# Reshaping an antibody against a HEAT repeat protein

The antibody in this study covers a patch of helices and loops where oily side chains sit among acidic ones and stretches of backbone lie open to hydrogen bonding. The patch belongs to a HEAT repeat domain-containing protein from Chloroflexota, and the sequence shown may be just one domain of it.

Target: MMTDNVNKLEYLLKQLNHVITSMRYSAARALGEYGDPAAIEPLLQTLKNDPVPAVRDAARIALLELGVDPTFAD

Starting antibody Fv: VH: QVQLQQSGPGLVKPSQTLSLTCAISGDSVSNIYHSWNWIRQSPSRGLEWLGRIYYKSSWYNDYALSVKSRITINPDTSKNQFSLQLNSVTPEDTAVYYCARGSSGKSTFFNIWGQGTLVTVSS VL: DIQMTQSPSSLSASVGDRVTITCRASQTVGDNLAWYQQKPGKAPKLLIYAADKLKSGVPSRFSGSGSGTDFTLTISSLQPEDFATYYCQQSASSITFGQGTKVEIK

Here is the predicted structure of the unmutated complex.
């Protein structure tokens, strides 16, 4: 269970690298909704590198919510 | 959460300079992934994009042709703000002025807006 | 500059109606089109970006379609809170907005 001292951003960024696919998917979507621009560069890495298409798509959606249109990225 | 807070006078005399400021919280005016825009709205012209600034290794400005000769947009990194100056105003410049964060990449959309400032140009 | 022309300029509709608003560009804008809702006294609110992508938190009764020069915003079942003015916006060349469509609830 998270303690009061753990930054929500820091927690979600850590979950973006979780071994479980559904945890990475949920973290990407939550980072977009949270709205902190510090997530942009980690989400760009997920979009580029995550092996699972659904997680890459979640990163793309989150980036759009953060004001980044990576339309030309596959 | 990212918020934009506008400030500046609501009444300006003809031929003078309109000056507005937009304070940013939750983001940085120098964030390479965003642009910082001024948009105005009047009954006669509707919504009208005026210009933007953004930082990519250096500061860049883009201004709408209709105001390019009279507009200046500047950043203030120490206060995390950006400003609008519009010179030689006439009553046709009366409008609600908005600051807005613009997206980067292929397209530009505005997902964060300031609260708006009515500026009336009148003697 | 690319001219954006909306139609109709205004409309009245009943709760539950399907409402369609169109936006035409004077040149192709690809899918570089956004839709906004504005209520009196408030800043515009982004609804749709990239022609057909719904912003998070916007009700699913809103949808966008089109590409190139002809675009449509559809409200599938009008609700009382949808009374507002709607704007399209292109970013293919500079940035321009449509003149707006006022939607009034009967």
């Amino acid at each position: 269970m998270m303690t009061d001292n753990v930054n929500k951003l820091e927690y979600l960024l850590k979950q973006l690298n979780h071994v479980i696919t559904s945890m990475r998917y949920s973290a990407a979507r939550a980072l977009g909704e949270y709205g902190d621009p510090a997530a942009i560069e980690p989400l760009l890495q997920t979009l580029k590198n995550d092996p699972v298409p659904a997680v890459r798509d979640a990163a793309r959606i989150a980036l759009l919510e953060l004001g980044v249109d990576p339309t030309f990225a596959d | 959460q990212v918020q934009l807070q506008q400030s500046g006078p609501g009444l300006v005399k003809p031929s003078q300079t309109l000056s507005l400021t937009c304070a940013i919280s939750g983001d940085s005016v120098s964030n390479i992934y965003h642009s910082w825009n001024w948009i105005r709205q009047s009954p006669s012209r509707g919504l009208e994009w005026l210009g933007r600034i953004y930082y990519k290794s250096s500061w860049y400005n883009d201004y709408a042709l209709s105001v390019k000769s009279r507009i200046t947009i500047n950043p203030d990194t120490s206060k995390n703000q950006f400003s609008l100056q519009l010179n030689s105003v006439t009553p046709e410049d009366t409008a609600v002025y908005y600051c807005a964060r613009g997206s980067s990449g292929k397209s530009t959309f505005f997902n964060i807006w300031g609260q708006g400032t009515l500026v009336t140009v009148s003697s | 500059d690319i001219q954006m022309t909306q139609s109709p300029s205004s409309l009245s509709a009943s709760v539950g109606d399907r409402v369609t608003i169109t936006c035409r560009a004077s040149q192709t804008v690809g899918d570089n089109l956004a839709w906004y809702q504005q209520k009196p006294g408030k800043a515009p609110k982004l609804l749709i970006y990239a022609a057909d992508k719904l912003k998070s938190g916007v009700p699913s009764r809103f949808s966008g379609s089109g590409s190139g020069t002809d675009f449509t915003l559809t409200i599938s079942s009008l609700q009382p809170e949808d009374f507002a003015t709607y704007y399209c916006q292109q970013s293919a060349s500079s940035i321009t907005f449509g003149q707006g469509t006022k939607v009034e609830i009967k």

All structures and binding changes here come from computation, not experiment. Numbering runs sequentially along each chain. Antibody residues carry a VH or VL label, and unlabelled residues are the target's. Each mutant is built from the running best and compared with it.

## VH Y to I at position 33

Can isoleucine stand in for this CDR-H1 tyrosine?

Result: Predicted binding is much weaker, and the mutant finds no reliable placement. The tyrosine lies against I40, E41, L44 and V68 and hydrogen bonds to E41. Isoleucine is oily too, but probably misses both the ring's reach and its hydroxyl.

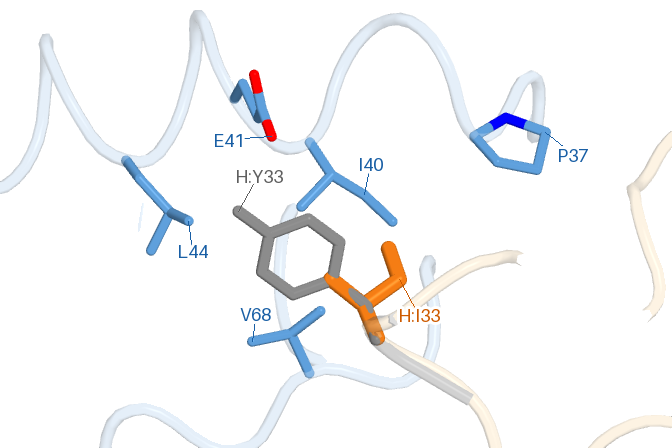
VH Y to I at position 33, overlaid on the earlier pose near I40, E41, L44 and V68, with the old side chain gray, the new orange and the target blue. Here and below, any dashes link polar atoms that lie close in one sampled model; the text goes by what most predictions agree on, which may be fewer bonds.

## VH T to S at position 108, VL G to S at position 30

What do serines in CDR-H3 and CDR-L1 do?

Result: The mutant is more likely to bind, by the model, and becomes the running best. Neither position touches the target steadily, before or after, so the effect is presumably indirect. VH Y33 and VH K56 now meet F72. VH S103 trades contact with G67 for a hydrogen bond to the D69 backbone, while VH S104 loses its backbone bonds to both.

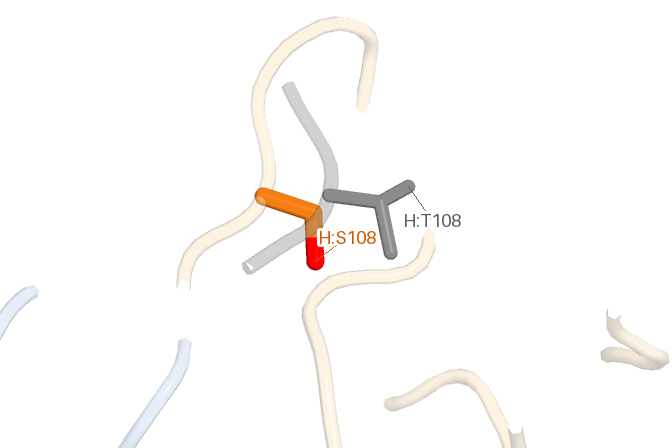
VH T to S at position 108, with no target residue close enough to draw.

## VH K to D at position 106

How does reversing a CDR-H3 charge play out?

Result: Predicted binding weakens. The position keeps its backbone hydrogen bond to D69, but VH S103 loses its own. An acid so near the acidic D69 may unsettle the loop.

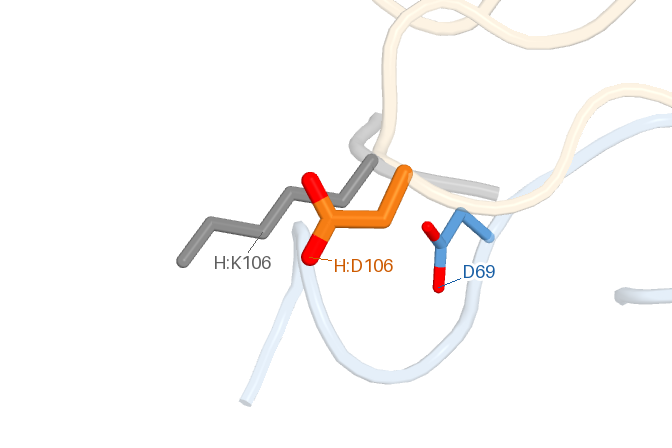
VH K to D at position 106, beside D69.

## VH S to P at position 104, VH S to A at position 107

What if CDR-H3 gives up two hydroxyls?

Result: Predicted binding is stronger, and both substitutions join the running best. VH P104 rests against F72, which the serine only grazed. VH A107 keeps the backbone bond to D69 and also nestles against it, while VH K56 gains a bond to the F72 backbone. Proline may stiffen the loop while offering F72 a nonpolar face, though the two substitutions cannot be credited separately.

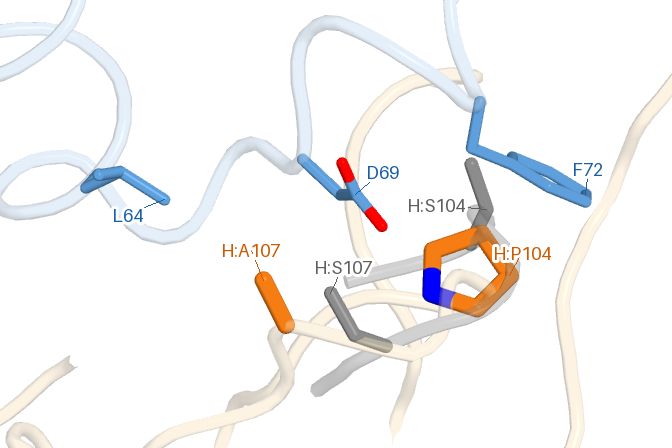
VH S to P at position 104 and S to A at position 107, with L64, D69 and F72.

## VH S to D at position 103

Does an acid suit this CDR-H3 position?

Result: By the model, this mutant is far less likely to bind. Aspartate retains serine's bond to the D69 backbone and adds contact with V68 and D69, but it brings two negative charges together. Repulsion probably outweighs the extra contact, and the backbone bond from VH K106 to D69 disappears.

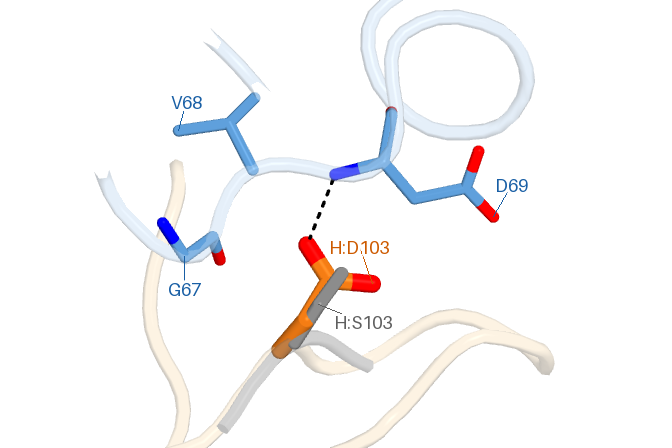
VH S to D at position 103, with G67, V68 and D69.

## VH P to S at position 104, VH N to F at position 111

What happens when serine returns and CDR-H3 gains an aromatic ring?

Result: Predicted binding is about the same, so the running best stands. VH F111 exchanges asparagine's bond to the E65 backbone for contact with L64 and E65, while VH S104 only skims F72. Gains and losses may cancel.

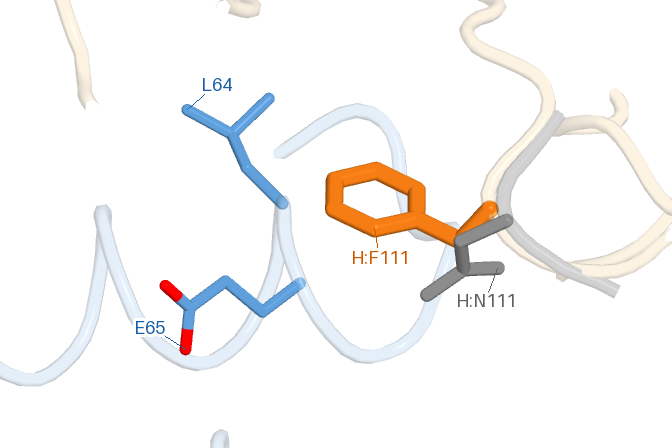
VH N to F at position 111, with L64 and E65.

## VH G to T at position 105, VH N to F at position 111

How does that phenylalanine fare with a different CDR-H3 partner?

Result: The model sees little difference, and neither substitution is kept. VH F111 makes the same exchange as before. VH T105 hydrogen bonds to D69, which glycine hardly reached, but VH S103 and VH K106 lose their bonds there and VH P104 leaves F72. One new bond can come at the expense of its neighbours.

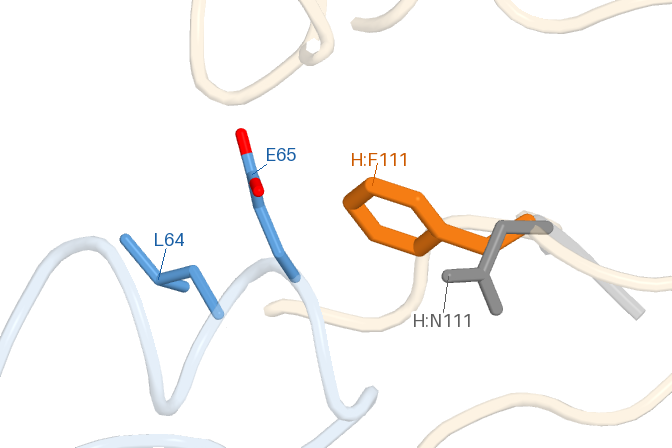
VH N to F at position 111 in this mutant, beside L64 and E65.

## VH Y to A at position 33, VL Y to R at position 49

What follows from replacing tyrosines in CDR-H1 and the VL framework?

Result: Predicted binding falls sharply, with no dependable pose. Alanine cannot span the surface VH Y33 covers, and arginine puts a charge where VL Y49 meets L64 and E65. Either could be responsible, though the first echoes the isoleucine mutant.

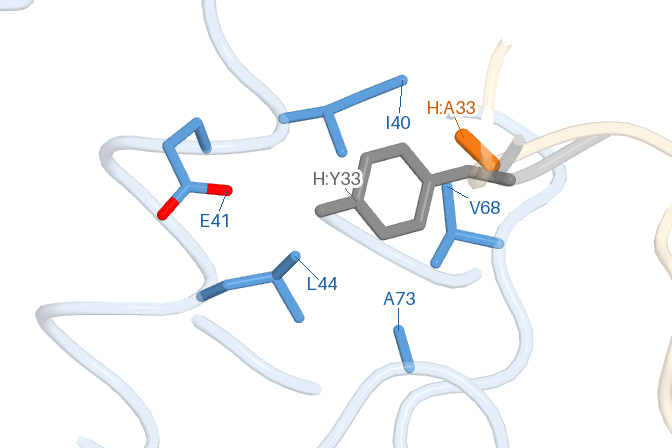
VH Y to A at position 33, with I40, E41, L44, V68 and A73.

## VH P to R at position 104

How does a long, positive side chain do in CDR-H3?

Result: It is less likely to bind, by the model. Arginine touches F72 as proline does, but VH K56 loses its hold on F72 and VH Y33 leaves A73. The larger side chain may disturb how this target loop sits.

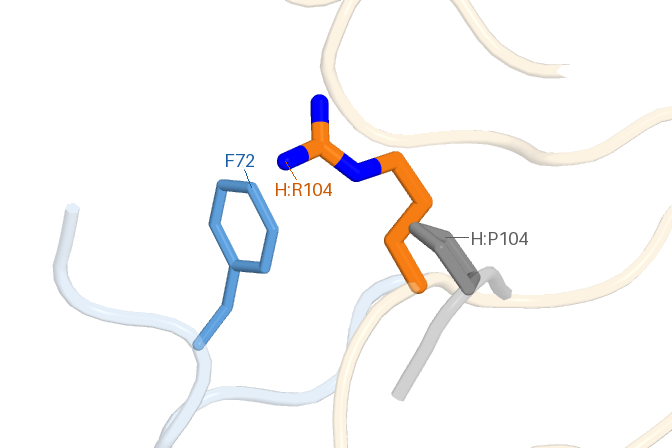
VH P to R at position 104, beside F72.

## VH K to H at position 56, VL Y to S at position 49

Can CDR-H2 and the VL framework take shorter side chains?

Result: Predicted binding is far weaker, and the model cannot settle on a complex. Histidine may not reach the F72 backbone as lysine does, and serine offers little to cover L64 and E65. Their effects cannot be separated.

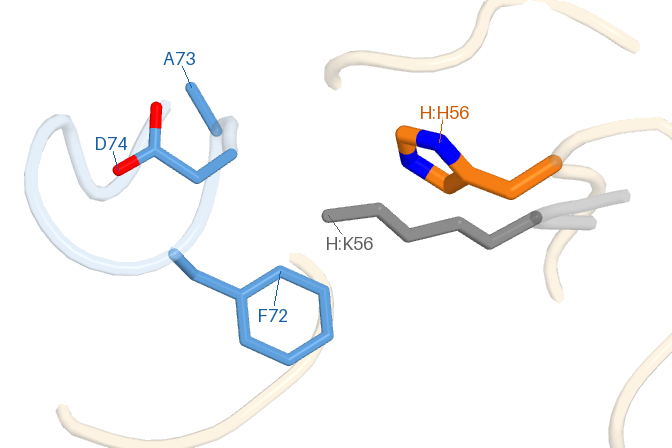
VH K to H at position 56, overlaid on the earlier pose near F72, A73 and D74.

## VL K to W at position 53

What does tryptophan bring to CDR-L2?

Result: The mutant is much less likely to bind, by the model, and has no trustworthy pose. The lysine touches I61 and sits near the like-charged R60, so removing its charge might seem helpful. The rigid double ring may be too bulky, or the charge may be useful near D57.

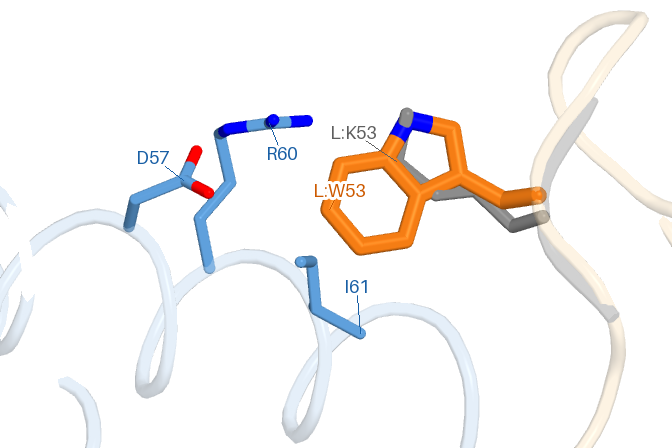
VL K to W at position 53, overlaid on the earlier pose near D57, R60 and I61.

## VH Y to R at position 33, VH S to Y at position 103

What if CDR-H1 loses a ring and CDR-H3 gains one?

Result: Predicted binding drops steeply, leaving no convincing pose. Arginine could pair with E41 but is a poor match for I40, L44 and V68. Tyrosine may crowd the spot where serine bonds to the D69 backbone. Either or both could explain the drop.

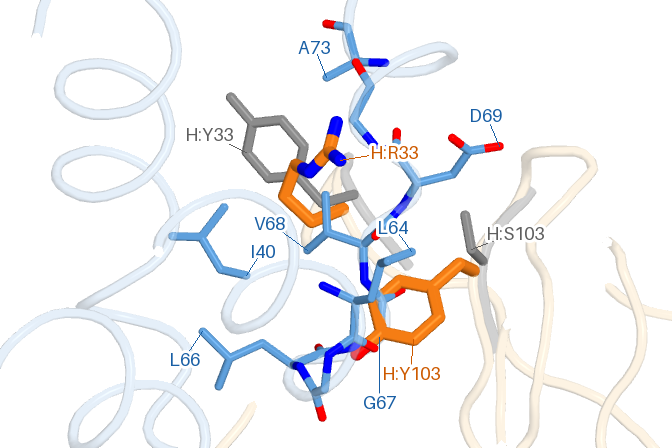
VH Y to R at position 33 and S to Y at position 103, overlaid on the earlier pose near I40 and L64 through P70.

## VL Y to L at position 49

Does leucine suit this framework position?

Result: Predicted binding strengthens, making this the running best. Leucine keeps tyrosine's contacts with L64 and E65. Around it, VL K53 forms a salt bridge with D57, the VL L54 backbone bonds to R29, and VH F109 meets L64. A more compact, still oily side chain seems to let its neighbours settle in.

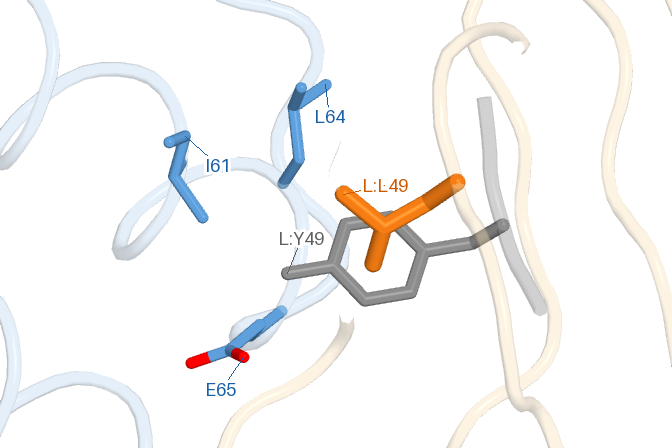
VL Y to L at position 49, with I61, L64 and E65.

## VH S to Q at position 103, VH F to M at position 109

How does CDR-H3 respond to two flexible side chains?

Result: The model makes binding far less likely. Methionine still meets L64, but glutamine touches G67 in place of serine's contact with V68 and bond to the D69 backbone. The VH A107 bond to D69 and the VL K53 salt bridge also go, suggesting that the pair shifts the whole fit.

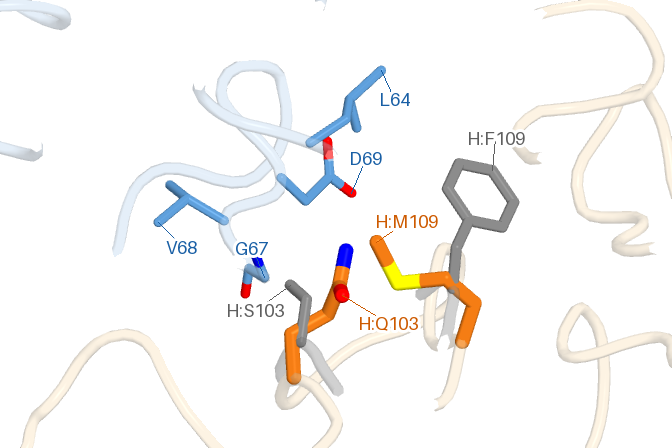
VH S to Q at position 103 and F to M at position 109, with L64, G67, V68 and D69.

## VH S to D at position 103, VL L to M at position 49

What does the CDR-H3 aspartate do alongside a framework methionine?

Result: Predicted binding is weaker. Methionine preserves the contacts with L64 and E65, but aspartate again sits close to the negative D69, and the salt bridge to D57 is lost. The earlier single substitution makes aspartate the likelier cause.

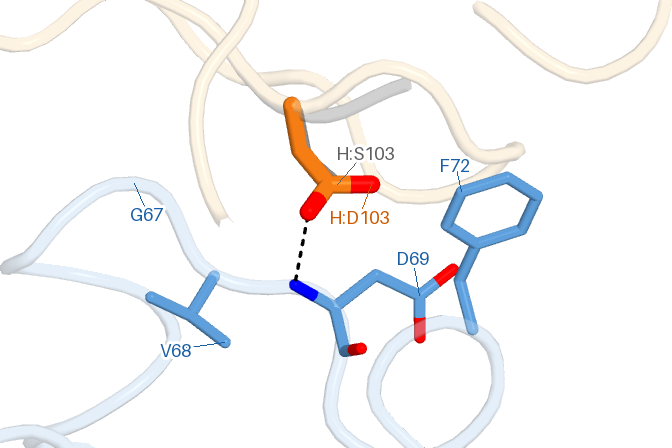
VH S to D at position 103, with G67, V68, D69 and F72.

## VH P to M at position 104

Can a long, uncharged side chain replace the CDR-H3 proline?

Result: Binding is predicted to be much weaker. Methionine still touches F72, but VH S103 loses its bond to the D69 backbone and VH A107 fits less closely against D69. As with arginine, reaching F72 is not enough, and proline's compact shape may matter more.

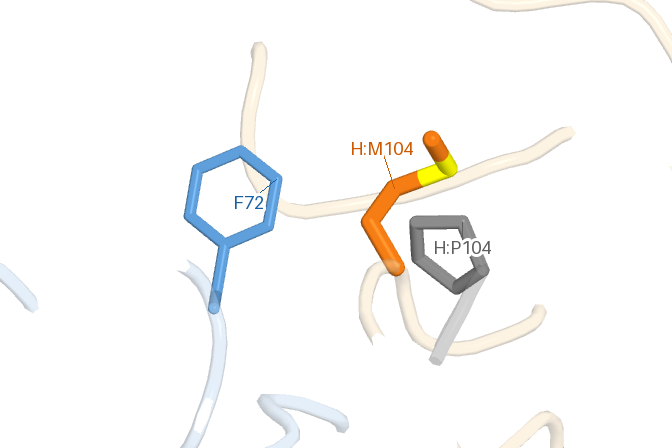
VH P to M at position 104, beside F72.

## VH K to Y at position 56, VH R to S at position 101

What comes of removing positive charges from CDR-H2 and CDR-H3?

Result: This mutant is far less likely to bind, by the model. Tyrosine lies against F72 and A73 but lacks lysine's bond to the F72 backbone. Serine loses arginine's bond to the L66 backbone and makes no lasting contact. Both missing anchors may contribute, as may the loss of positive charge facing an acidic surface.

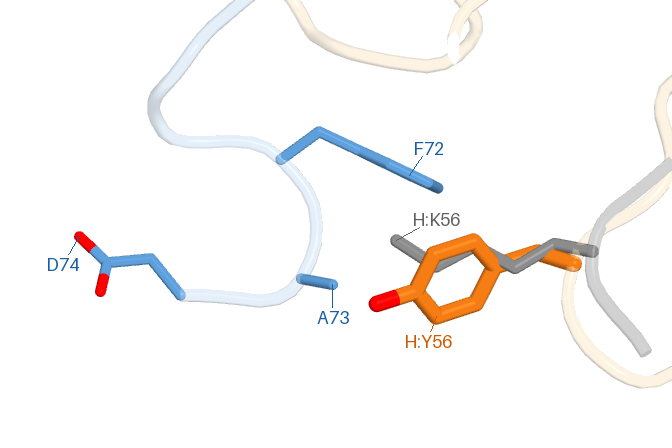
VH K to Y at position 56, with F72, A73 and D74.

## VH F to W at position 109, VL L to V at position 49

What if a CDR-H3 side chain grows while a framework one shrinks?

Result: Predicted binding weakens greatly. Both new residues still touch L64, but valine no longer reaches E65, and the VL K53 salt bridge breaks. The fit around L64 seems sensitive to shape, though either substitution could be responsible.

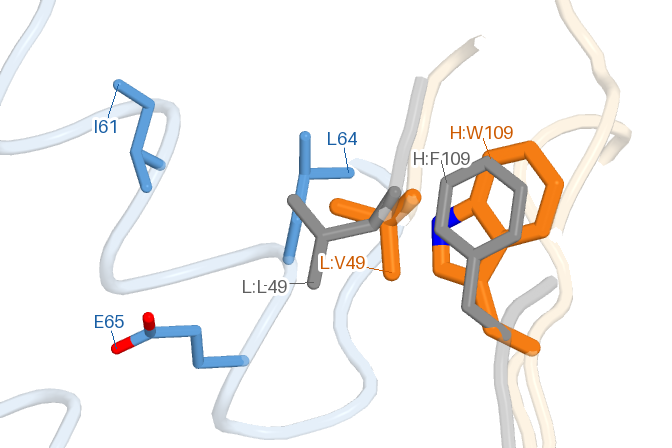
VH F to W at position 109 and VL L to V at position 49, with I61, L64 and E65.

## The best design and what the target wants

The overall best carries VH P104, A107 and S108 with VL S30 and L49. Its predicted binding is far stronger than the starting antibody's, and its interface is modelled with confidence.

Final antibody: VH: QVQLQQSGPGLVKPSQTLSLTCAISGDSVSNIYHSWNWIRQSPSRGLEWLGRIYYKSSWYNDYALSVKSRITINPDTSKNQFSLQLNSVTPEDTAVYYCARGSPGKASFFNIWGQGTLVTVSS VL: DIQMTQSPSSLSASVGDRVTITCRASQTVSDNLAWYQQKPGKAPKLLILAADKLKSGVPSRFSGSGSGTDFTLTISSLQPEDFATYYCQQSASSITFGQGTKVEIK

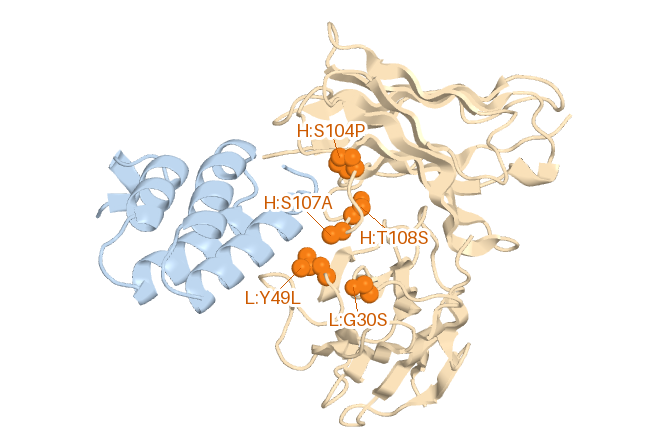
The final complex, with the target pale blue, the antibody pale orange and the changed side chains as orange spheres.

The predictions favor tyrosine at VH 33, covering I40, L44 and V68 while bonding to E41. Along the target loop from G67 to F72, they favor compact CDR-H3 residues: serine at VH 103, proline at VH 104 and alanine at VH 107. VH K56 and R101 supply hydrogen bonds to the target backbone, though they are changed only in paired substitutions. Around L64, the preferred design uses leucine at VL 49 and phenylalanine at VH 109, with VL K53 reaching D57 nearby.

They argue against acids near D69 at VH 103 or 106, long side chains at VH 104, tryptophan at VL 53 and losing the VH 33 tyrosine. In the model, an added contact tends to help only when the surrounding hydrogen bonds and close fit survive.